# Mutating a helical minibinder against a PPOX class F420-dependent enzyme

The target was a PPOX class F420-dependent enzyme from Actinomycetes, possibly a single domain of the full protein. Its site for the binder consisted mostly of loops, with short stretches of helix and strand.

Target sequence: MNGLPPTLRELVESGPMAHLSTINPDGSPQVTVIWIGLDGDDLVSGHMSWHTKLRNLDRDPRAVLSFDAPHVPGIFMNQYAVVQARATIQPTDDAWDLLNRLAKVYISPDAEFPAPKGPGYIVRYSIQRIGGVGPWAPASH

Starting minibinder, 72 residues: FRELYLEFRSVILRDIAETSNPDFREFRERSLKYAEELARNPSPEAERRLRALIVAFEGVREGFLEEARRAQ

The two are predicted to dock like this:
């Protein structure tokens, strides 16, 4: 299966808090929490500034993202996804529009992204491996 | 949930007191409006949305702070 598993797509569309790991210049990990979306079979995130995580990904495109899933009654362990990806960064005027689309998922259907519209960056995460605990993980079934 | 809302509100109010930047002021006012709307109808869903709003707020705030440092 070369695409995004339907169960992982459903999880991402539910608006989970995504924990993004990037690699600092000294090789140590940085972990931040972000909003995450989809563009086709790629994960995407929008940013209005050139943050440390973007500088890290520009230097070393290896990224790991983690998302918790809602508890499933009758299942002992909570489910979560772990995605290994390679990131590309696109400076773009469309980052606000991505964030505004996500605001309707994360804040409310009528919300707009609260920051001023302007140029920003979109990070595209090309999925290399999917793991964790749940139907998206190849070893868990 | 109420504790998370009150903490977020207090962070926003401190930032309002410290800035005259109109874009940052508008961002904080809009963020506070959404937080207040969520607080009027508490629920597990409202708490999830408030946490998501806080993530967005912190990302935008971090960007403003980095820009201020680079302008020196």
């Amino acid at each position: 299966m070369n695409g995004l598993p339907p169960t992982l797509r459903e999880l991402v569309e539910s608006g989970p808090m995504a924990h993004l790991s990037t690699i600092n210049p000294d090789g140590s990990p940085q972990v931040t929490v972000i909003w995450i979306g989809l563009d086709g079979d790629d994960l995407v995130s929008g940013h209005m500034s050139w943050h440390t995580k973007l500088r890290n990904l520009d230097r070393d495109p290896r990224a790991v993202l983690s998302f918790d899933a809602p508890h499933v009654p009758g299942i002992f362990m909570n489910q979560y996804a772990v995605v290994q990806a390679r990131a590309t960064i696109q400076p773009t005027d469309d980052a606000w529009d991505l964030l505004n689309r996500l605001a309707k998922v994360y804040i409310s259907p009528d919300a707009e992204f609260p920051a001023p519209k302007g140029p920003g960056y979109i990070v595209r995460y090309s999925i290399q491996r999917i793991g964790g605990v749940g139907p998206w993980a190849p070893a868990s079934h | 949930f109420r504790e998370l809302y009150l903490e977020f509100r207090s962070v926003i109010l401190r930032d309002i007191a410290e800035t005259s930047n109109p874009d940052f002021r508008e961002f904080r006012e809009r963020s506070l409006k959404y937080a207040e709307e969520l607080a009027r109808n508490p629920s597990p869903e409202a708490e999830r949305r408030l946490r998501a709003l806080i993530v967005a707020f912190e990302g935008v705030r971090e960007g403003f702070l980095e820009e201020a440092r680079r302008a020196q």

All structures and outcomes here came from computational assessment of the interface, and none was measured in an experiment.

One part of the site comprised target G15, M17, V33 to W35, and V105 to I107, with H51 also contributing. Binder helix 3 lay across these residues. Binder helix 2 mainly followed the other part, a proline-rich target loop running from S108 to P116. Each candidate was made from the best design so far, called the baseline, and compared with it.

## 1. G59H

G59H left predicted binding essentially unchanged. The glycine, in binder helix 3, had only grazed target H51, whereas histidine rested against target I34 and hydrogen bonded to target K53. There was evidently room for a side chain, but the cost of taking a polar ring out of water may have offset the new contacts. The mutation was not kept.

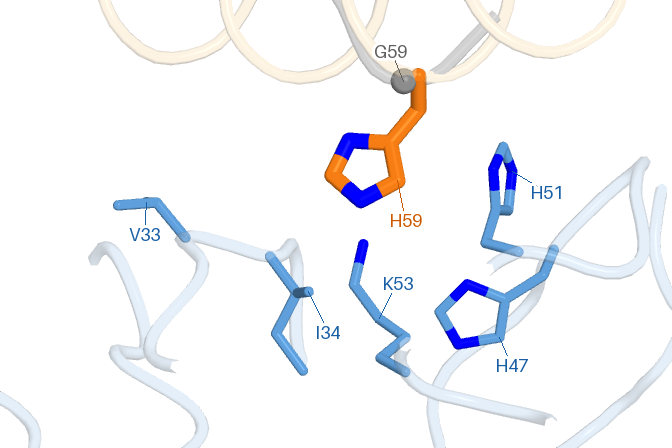
G59H near target V33, I34, H47, H51 and K53, with the old side chain gray, the new one orange and target residues blue. These views use one predicted model apiece and draw its polar contacts as dashes; a bond that most other predictions lack is treated as absent in the text.

## 2. D23N

D23N ranked about level with the baseline and was not retained. The aspartate in binder helix 2 sat against target P116, and asparagine made only marginal contact with it. Proline offers no charged partner, which may explain why losing the negative charge mattered little.

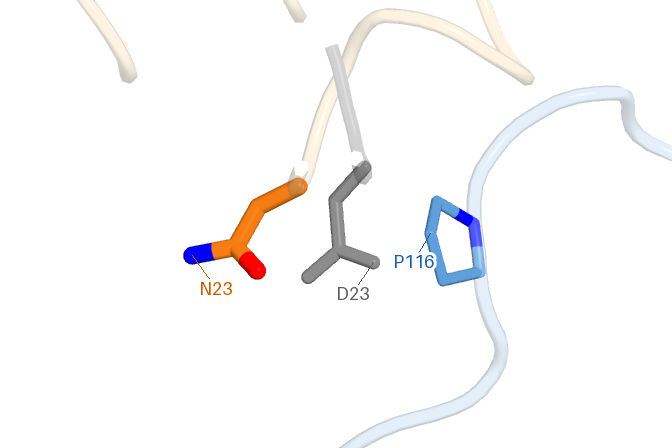
D23N beside target P116.

## 3. A52L

With A52L, predicted affinity decreased sharply. The alanine in binder helix 3 nestled against target M17 and Y106 while its backbone hydrogen bonded to target W35. The leucine variant could not be placed reliably. A backbone hydrogen bond requires a close approach, so a branched side chain may have been too bulky despite its hydrophobic neighbors.

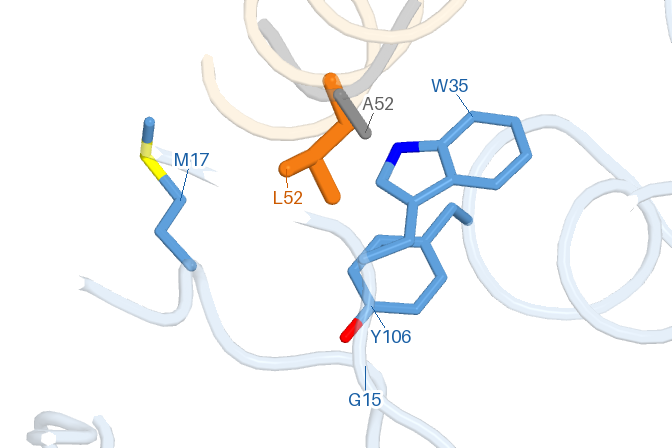
A52L with target G15, M17, W35 and Y106.

## 4. S31I+A56L

S31I+A56L ranked lower than the baseline. Binder S31, in helix 2, had just brushed target P114, and binder A56, in helix 3, had lain against target W35. No dependable pose emerged for the variant. Leucine crowding the tryptophan is a plausible cause, but neither mutation was tested alone.

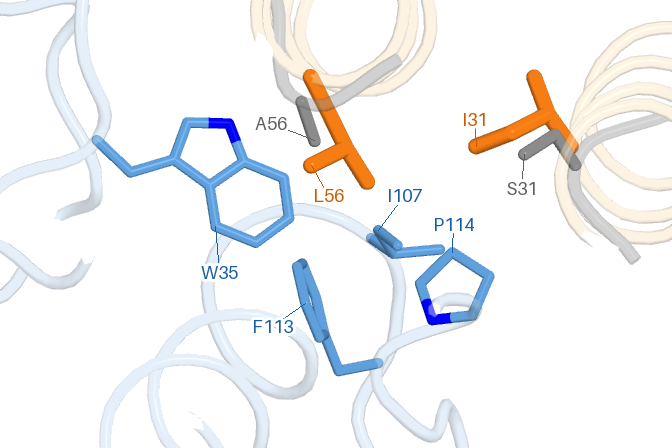
S31I+A56L with target W35, I107, F113 and P114.

## 5. R49L+V55L

Predicted binding was greatly reduced by R49L+V55L, both in binder helix 3. R49 had hydrogen bonded to the backbone of target V105 and I107 and leaned on I107, while binder V55 had fitted against target M17, V33 and I34. The variant's placement was uncertain. Leucine cannot make arginine's side-chain hydrogen bonds and is larger than valine, so this candidate alone could not show which change did the damage.

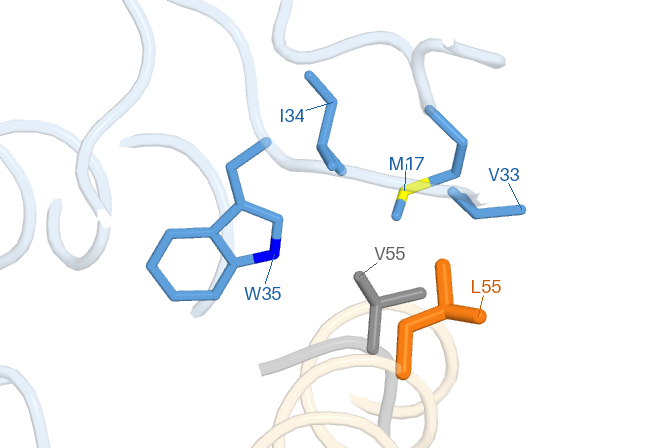
V55L, overlaid on the earlier design's pose, with target M17, V33, I34 and W35.

## 6. V55L+A56G

V55L+A56G ranked far lower. These adjacent binder residues had together covered target M17 and V33 to W35, and the variant had no trustworthy pose. Glycine removes the methyl group that met the tryptophan and tends to destabilize helices, while leucine changes the shape presented to the strand. Either or both could have contributed.

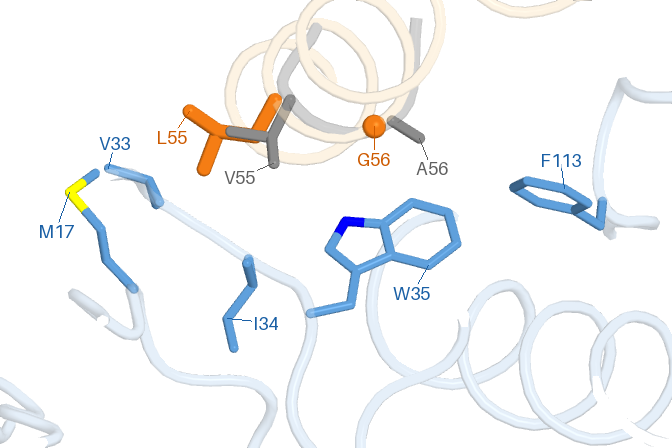
V55L+A56G with target M17, V33, I34, W35 and F113.

## 7. A52Q

Predicted affinity decreased with A52Q. The model gave no reliable arrangement to compare with alanine's close fit against target M17, Y106 and W35. Glutamine is polar and leucine is not, yet both did worse than alanine, suggesting that size was the shared problem.

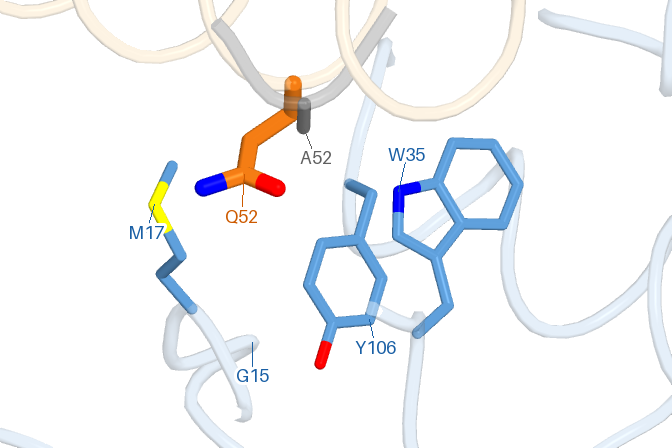
A52Q with target G15, M17, W35 and Y106.

## 8. R49L

R49L on its own strongly reduced predicted binding. The variant could not be positioned with confidence, and leucine has no side-chain donors to offer the backbone of target V105 and I107. This mutation was sufficient for a loss like that of candidate 5, leaving the effect of binder V55L unresolved.

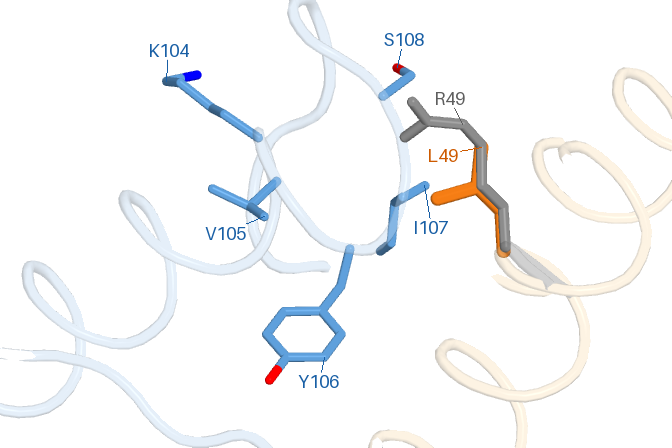
R49L, overlaid on the earlier design's pose, with target K104 to S108.

## 9. R49F

R49F ranked far below the baseline. An aromatic ring could in principle cover target I107, as arginine had, but no credible pose was found. Like leucine, phenylalanine cannot donate hydrogen bonds to backbone carbonyls, so hydrophobic bulk seemed a poor substitute.

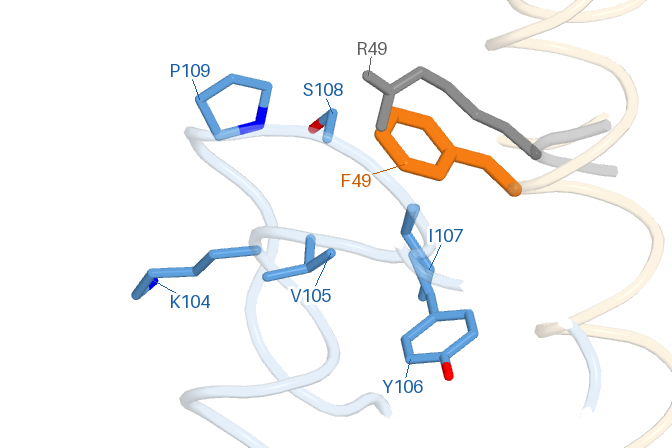
R49F, overlaid on the earlier design's pose, with target K104 to P109.

## 10. F1M+S31T

With F1M+S31T, predicted affinity increased greatly, and this candidate became the baseline. Binder position 1, in the terminal loop, had no persistent target contact as either residue. Binder T31 only skimmed target P114, as serine had. The contacts did not explain the gain. An effect on the binder's own packing is possible, but neither mutation can be credited separately. Both were carried forward.

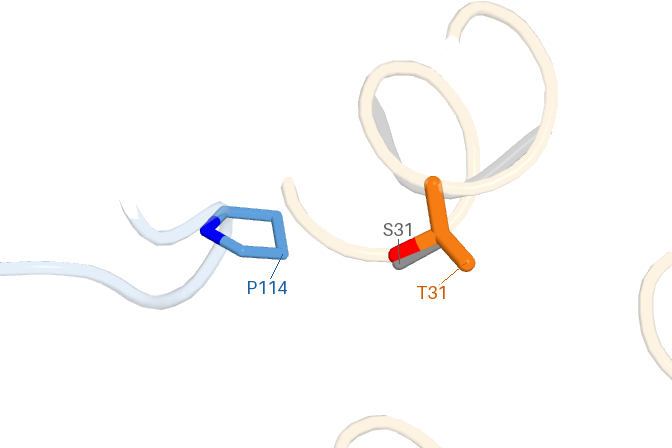
S31T beside target P114.

## 11. Y5F+S20K

Y5F+S20K made no appreciable difference to predicted binding, so the baseline stayed. Neither binder position 5, in helix 1, nor position 20, in a loop, engaged the target consistently before or after. A salt bridge appeared elsewhere, between binder E66 and target R55, without lifting the rank. Such pairs often contribute little when water competes for the charges.

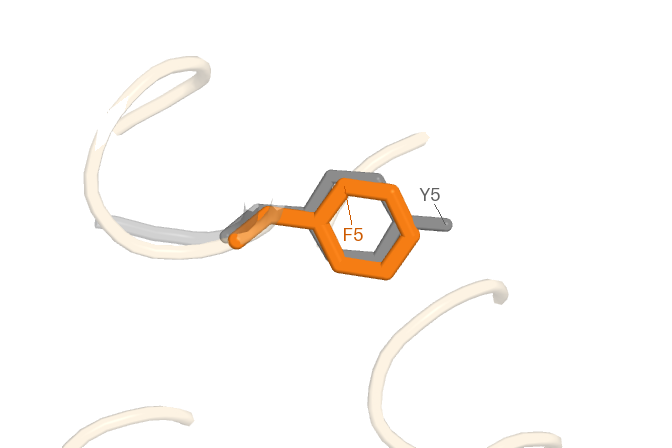
Y5F, with no target residue near enough to draw.

## 12. A52M

A52M ranked lower. Methionine preserved alanine's contacts with target M17 and Y106 and the backbone hydrogen bond to target W35, but binder V55 lost its contact with target M17. The longer side chain appeared to fit at its neighbor's expense, a reason to inspect more than the mutated residue.

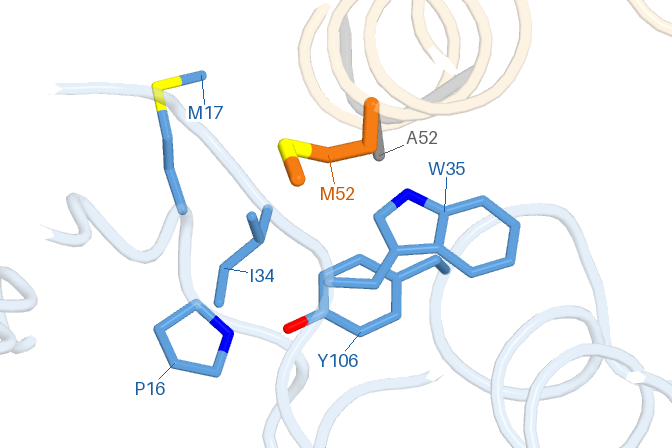
A52M with target P16, M17, I34, W35 and Y106.

## 13. Y5F

Predicted binding was about the same with Y5F alone, and it was not adopted. Neither ring at this binder helix 1 position made lasting contact with the target, so the tyrosine hydroxyl appeared dispensable for the interface.

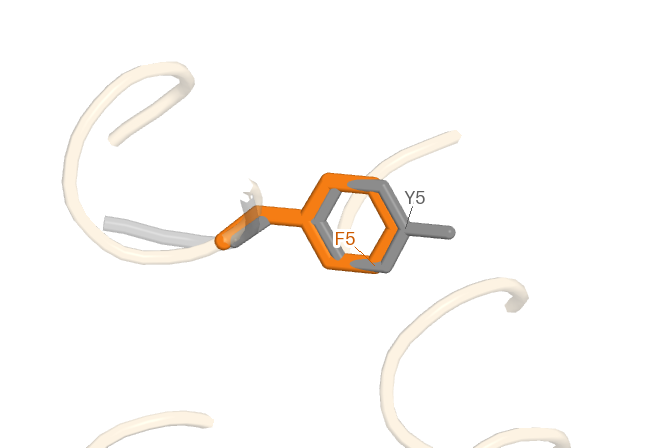
Y5F, with no target residue within drawing range.

## 14. R49E

R49E caused a large decrease in predicted affinity. Glutamate lay against target Y106 and I107, but the hydrogen bonds to the backbone of target V105 and I107 were gone. A carboxylate cannot donate to carbonyl oxygens and may repel them. Together with the leucine and phenylalanine results, this suggested that contact without donors was insufficient.

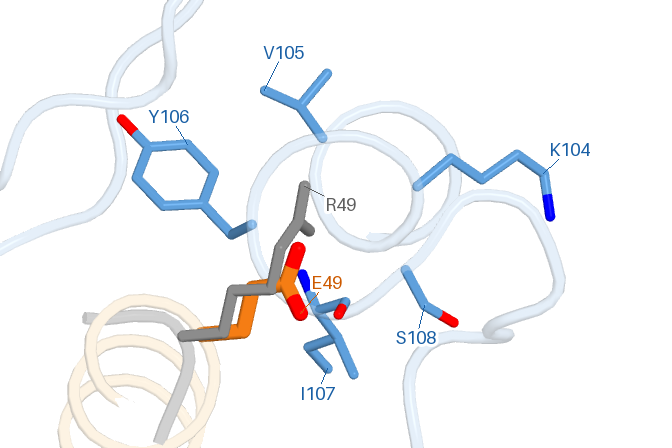
R49E with target K104 to S108.

## 15. R48M+E62D

R48M+E62D ranked alongside the baseline and was not carried forward. In binder helix 3, methionine gave up R48's hydrogen bond to the backbone of target G15 and found no stable contact in its place. Shortening binder E62 to aspartate left only a glancing touch on target H51. Both original interactions seemed expendable, although opposing effects could have cancelled.

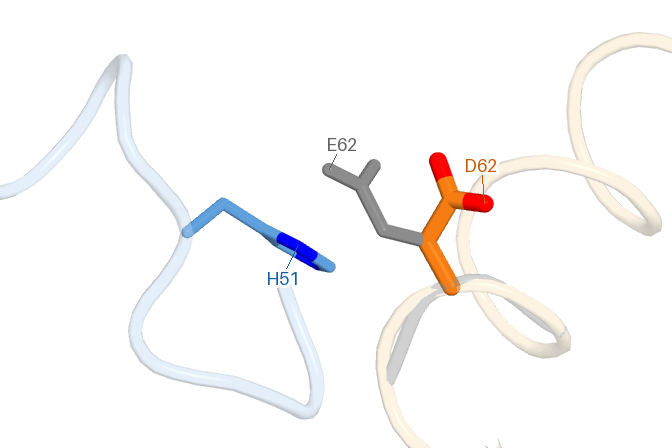
E62D beside target H51.

## 16. F27L

F27L left predicted affinity roughly where it was, and the baseline was retained. Leucine in binder helix 2 covered target P114 and A115 as phenylalanine had, suggesting that this loop needed a nonpolar partner but not necessarily a ring. Elsewhere, binder R70 approached the similarly charged target R55, and binder E62 lost its packing against target H51, with no clear net penalty.

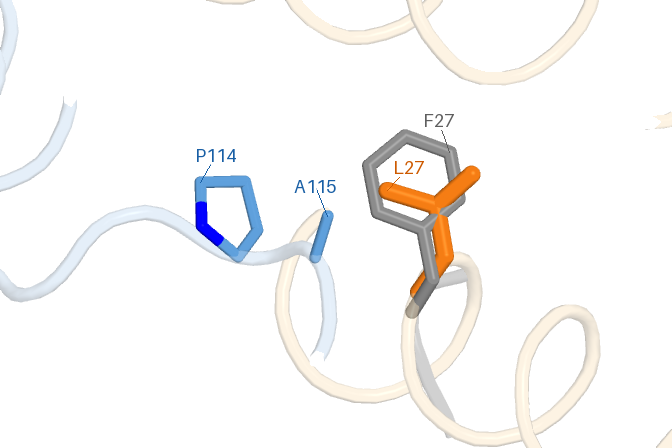
F27L with target P114 and A115.

## 17. R49W

Predicted binding was much reduced with R49W, and the variant's position on the target remained unresolved. Tryptophan does have a donor, but it is fixed in a bulky ring. It probably could not reproduce the flexible reach and multiple donors that let arginine engage the backbone of target V105 and I107.

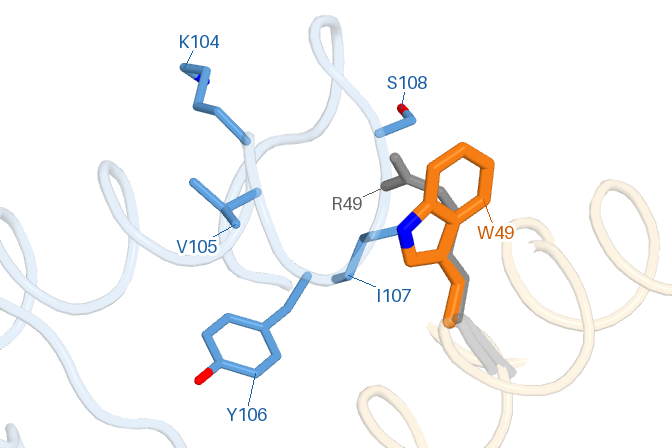
R49W with target K104 to S108.

## 18. A52Y

A52Y ranked much lower. Tyrosine kept the contacts with target M17, Y106 and W35 and even added a hydrogen bond to the backbone of target G15, so the contacts alone did not account for the loss. Crowding would fit all four replacements of this alanine, with flexible, unbranched glutamine and methionine costing less than leucine and tyrosine.

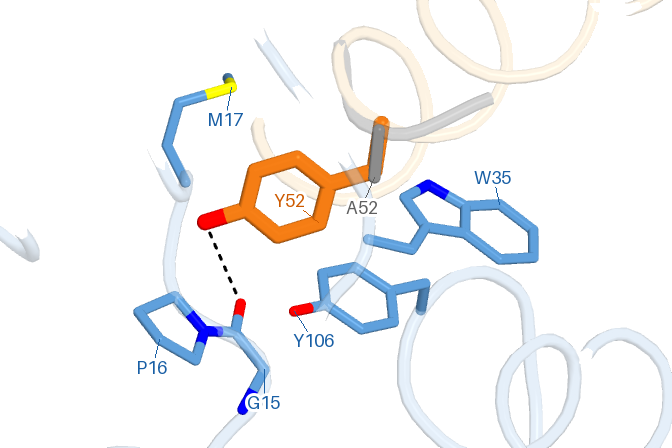
A52Y with target G15, P16, M17, W35 and Y106.

## 19. R28L

R28L greatly improved predicted binding and was kept. Neither residue at this binder helix 2 position held a contact with the target, but binder V55 gained packing against target W35. Leucine may have adjusted how the binder's helices sat together and thereby seated helix 3 better, although that mechanism is an inference.

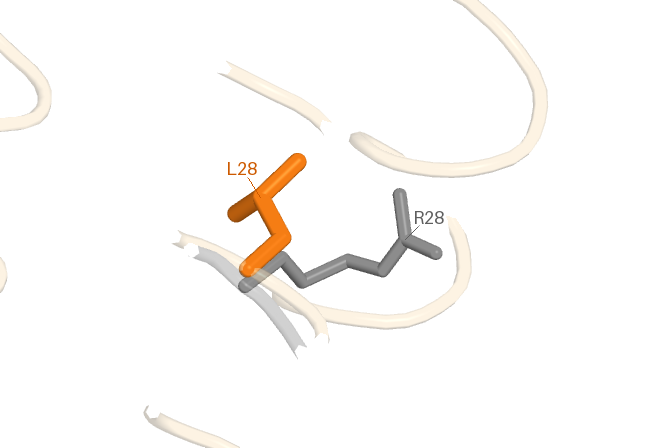
R28L, with no target residue close enough to show.

## The final design and what the predictions favor

The best design was candidate 19, carrying F1M+R28L+S31T. It ranked far higher than the start and had a confidently predicted interface.

Final sequence: MRELYLEFRSVILRDIAETSNPDFREFLERTLKYAEELARNPSPEAERRLRALIVAFEGVREGFLEEARRAQ

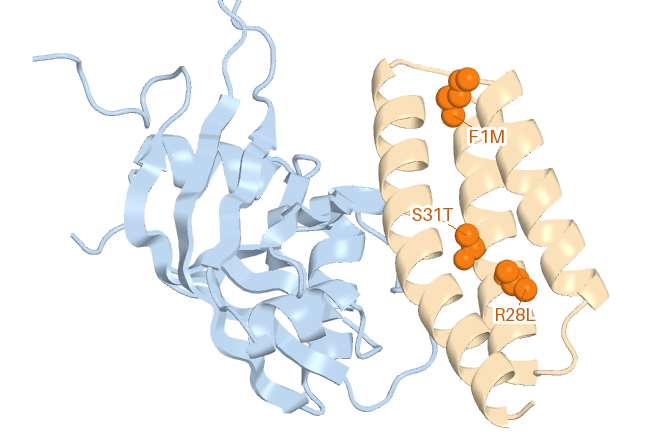
The whole final complex, with the target pale blue, the binder pale orange and side chains that differ from the start as orange spheres.

The original contacts survived, and unmutated binder residues gained new ones: V55 with target W35, F64 with target P116, and R48 with the backbone of target S14.

Against this target, the predictions favor a closely seated helix 3. Binder position 49 should stay arginine, donating hydrogen bonds to the backbone of target V105 and I107, and binder position 52 should stay as small as alanine beside target M17 and Y106. Binder V55 and A56 are the safest choices over target V33 to W35, though they were changed only in combinations. Binder L53, V60, R30 and Y34 supplied further contacts but were never varied.

The predictions were more tolerant at binder positions 23, 48, 59 and 62, and accepted either phenylalanine or leucine at 27 against the proline-rich loop. Outside the main contacts, they favor binder L28 and the M1 and T31 pair. They argue against enlarging position 52, trading R49 for a hydrophobic or acidic side chain, or assuming that an extra hydrogen bond or salt bridge will raise predicted affinity.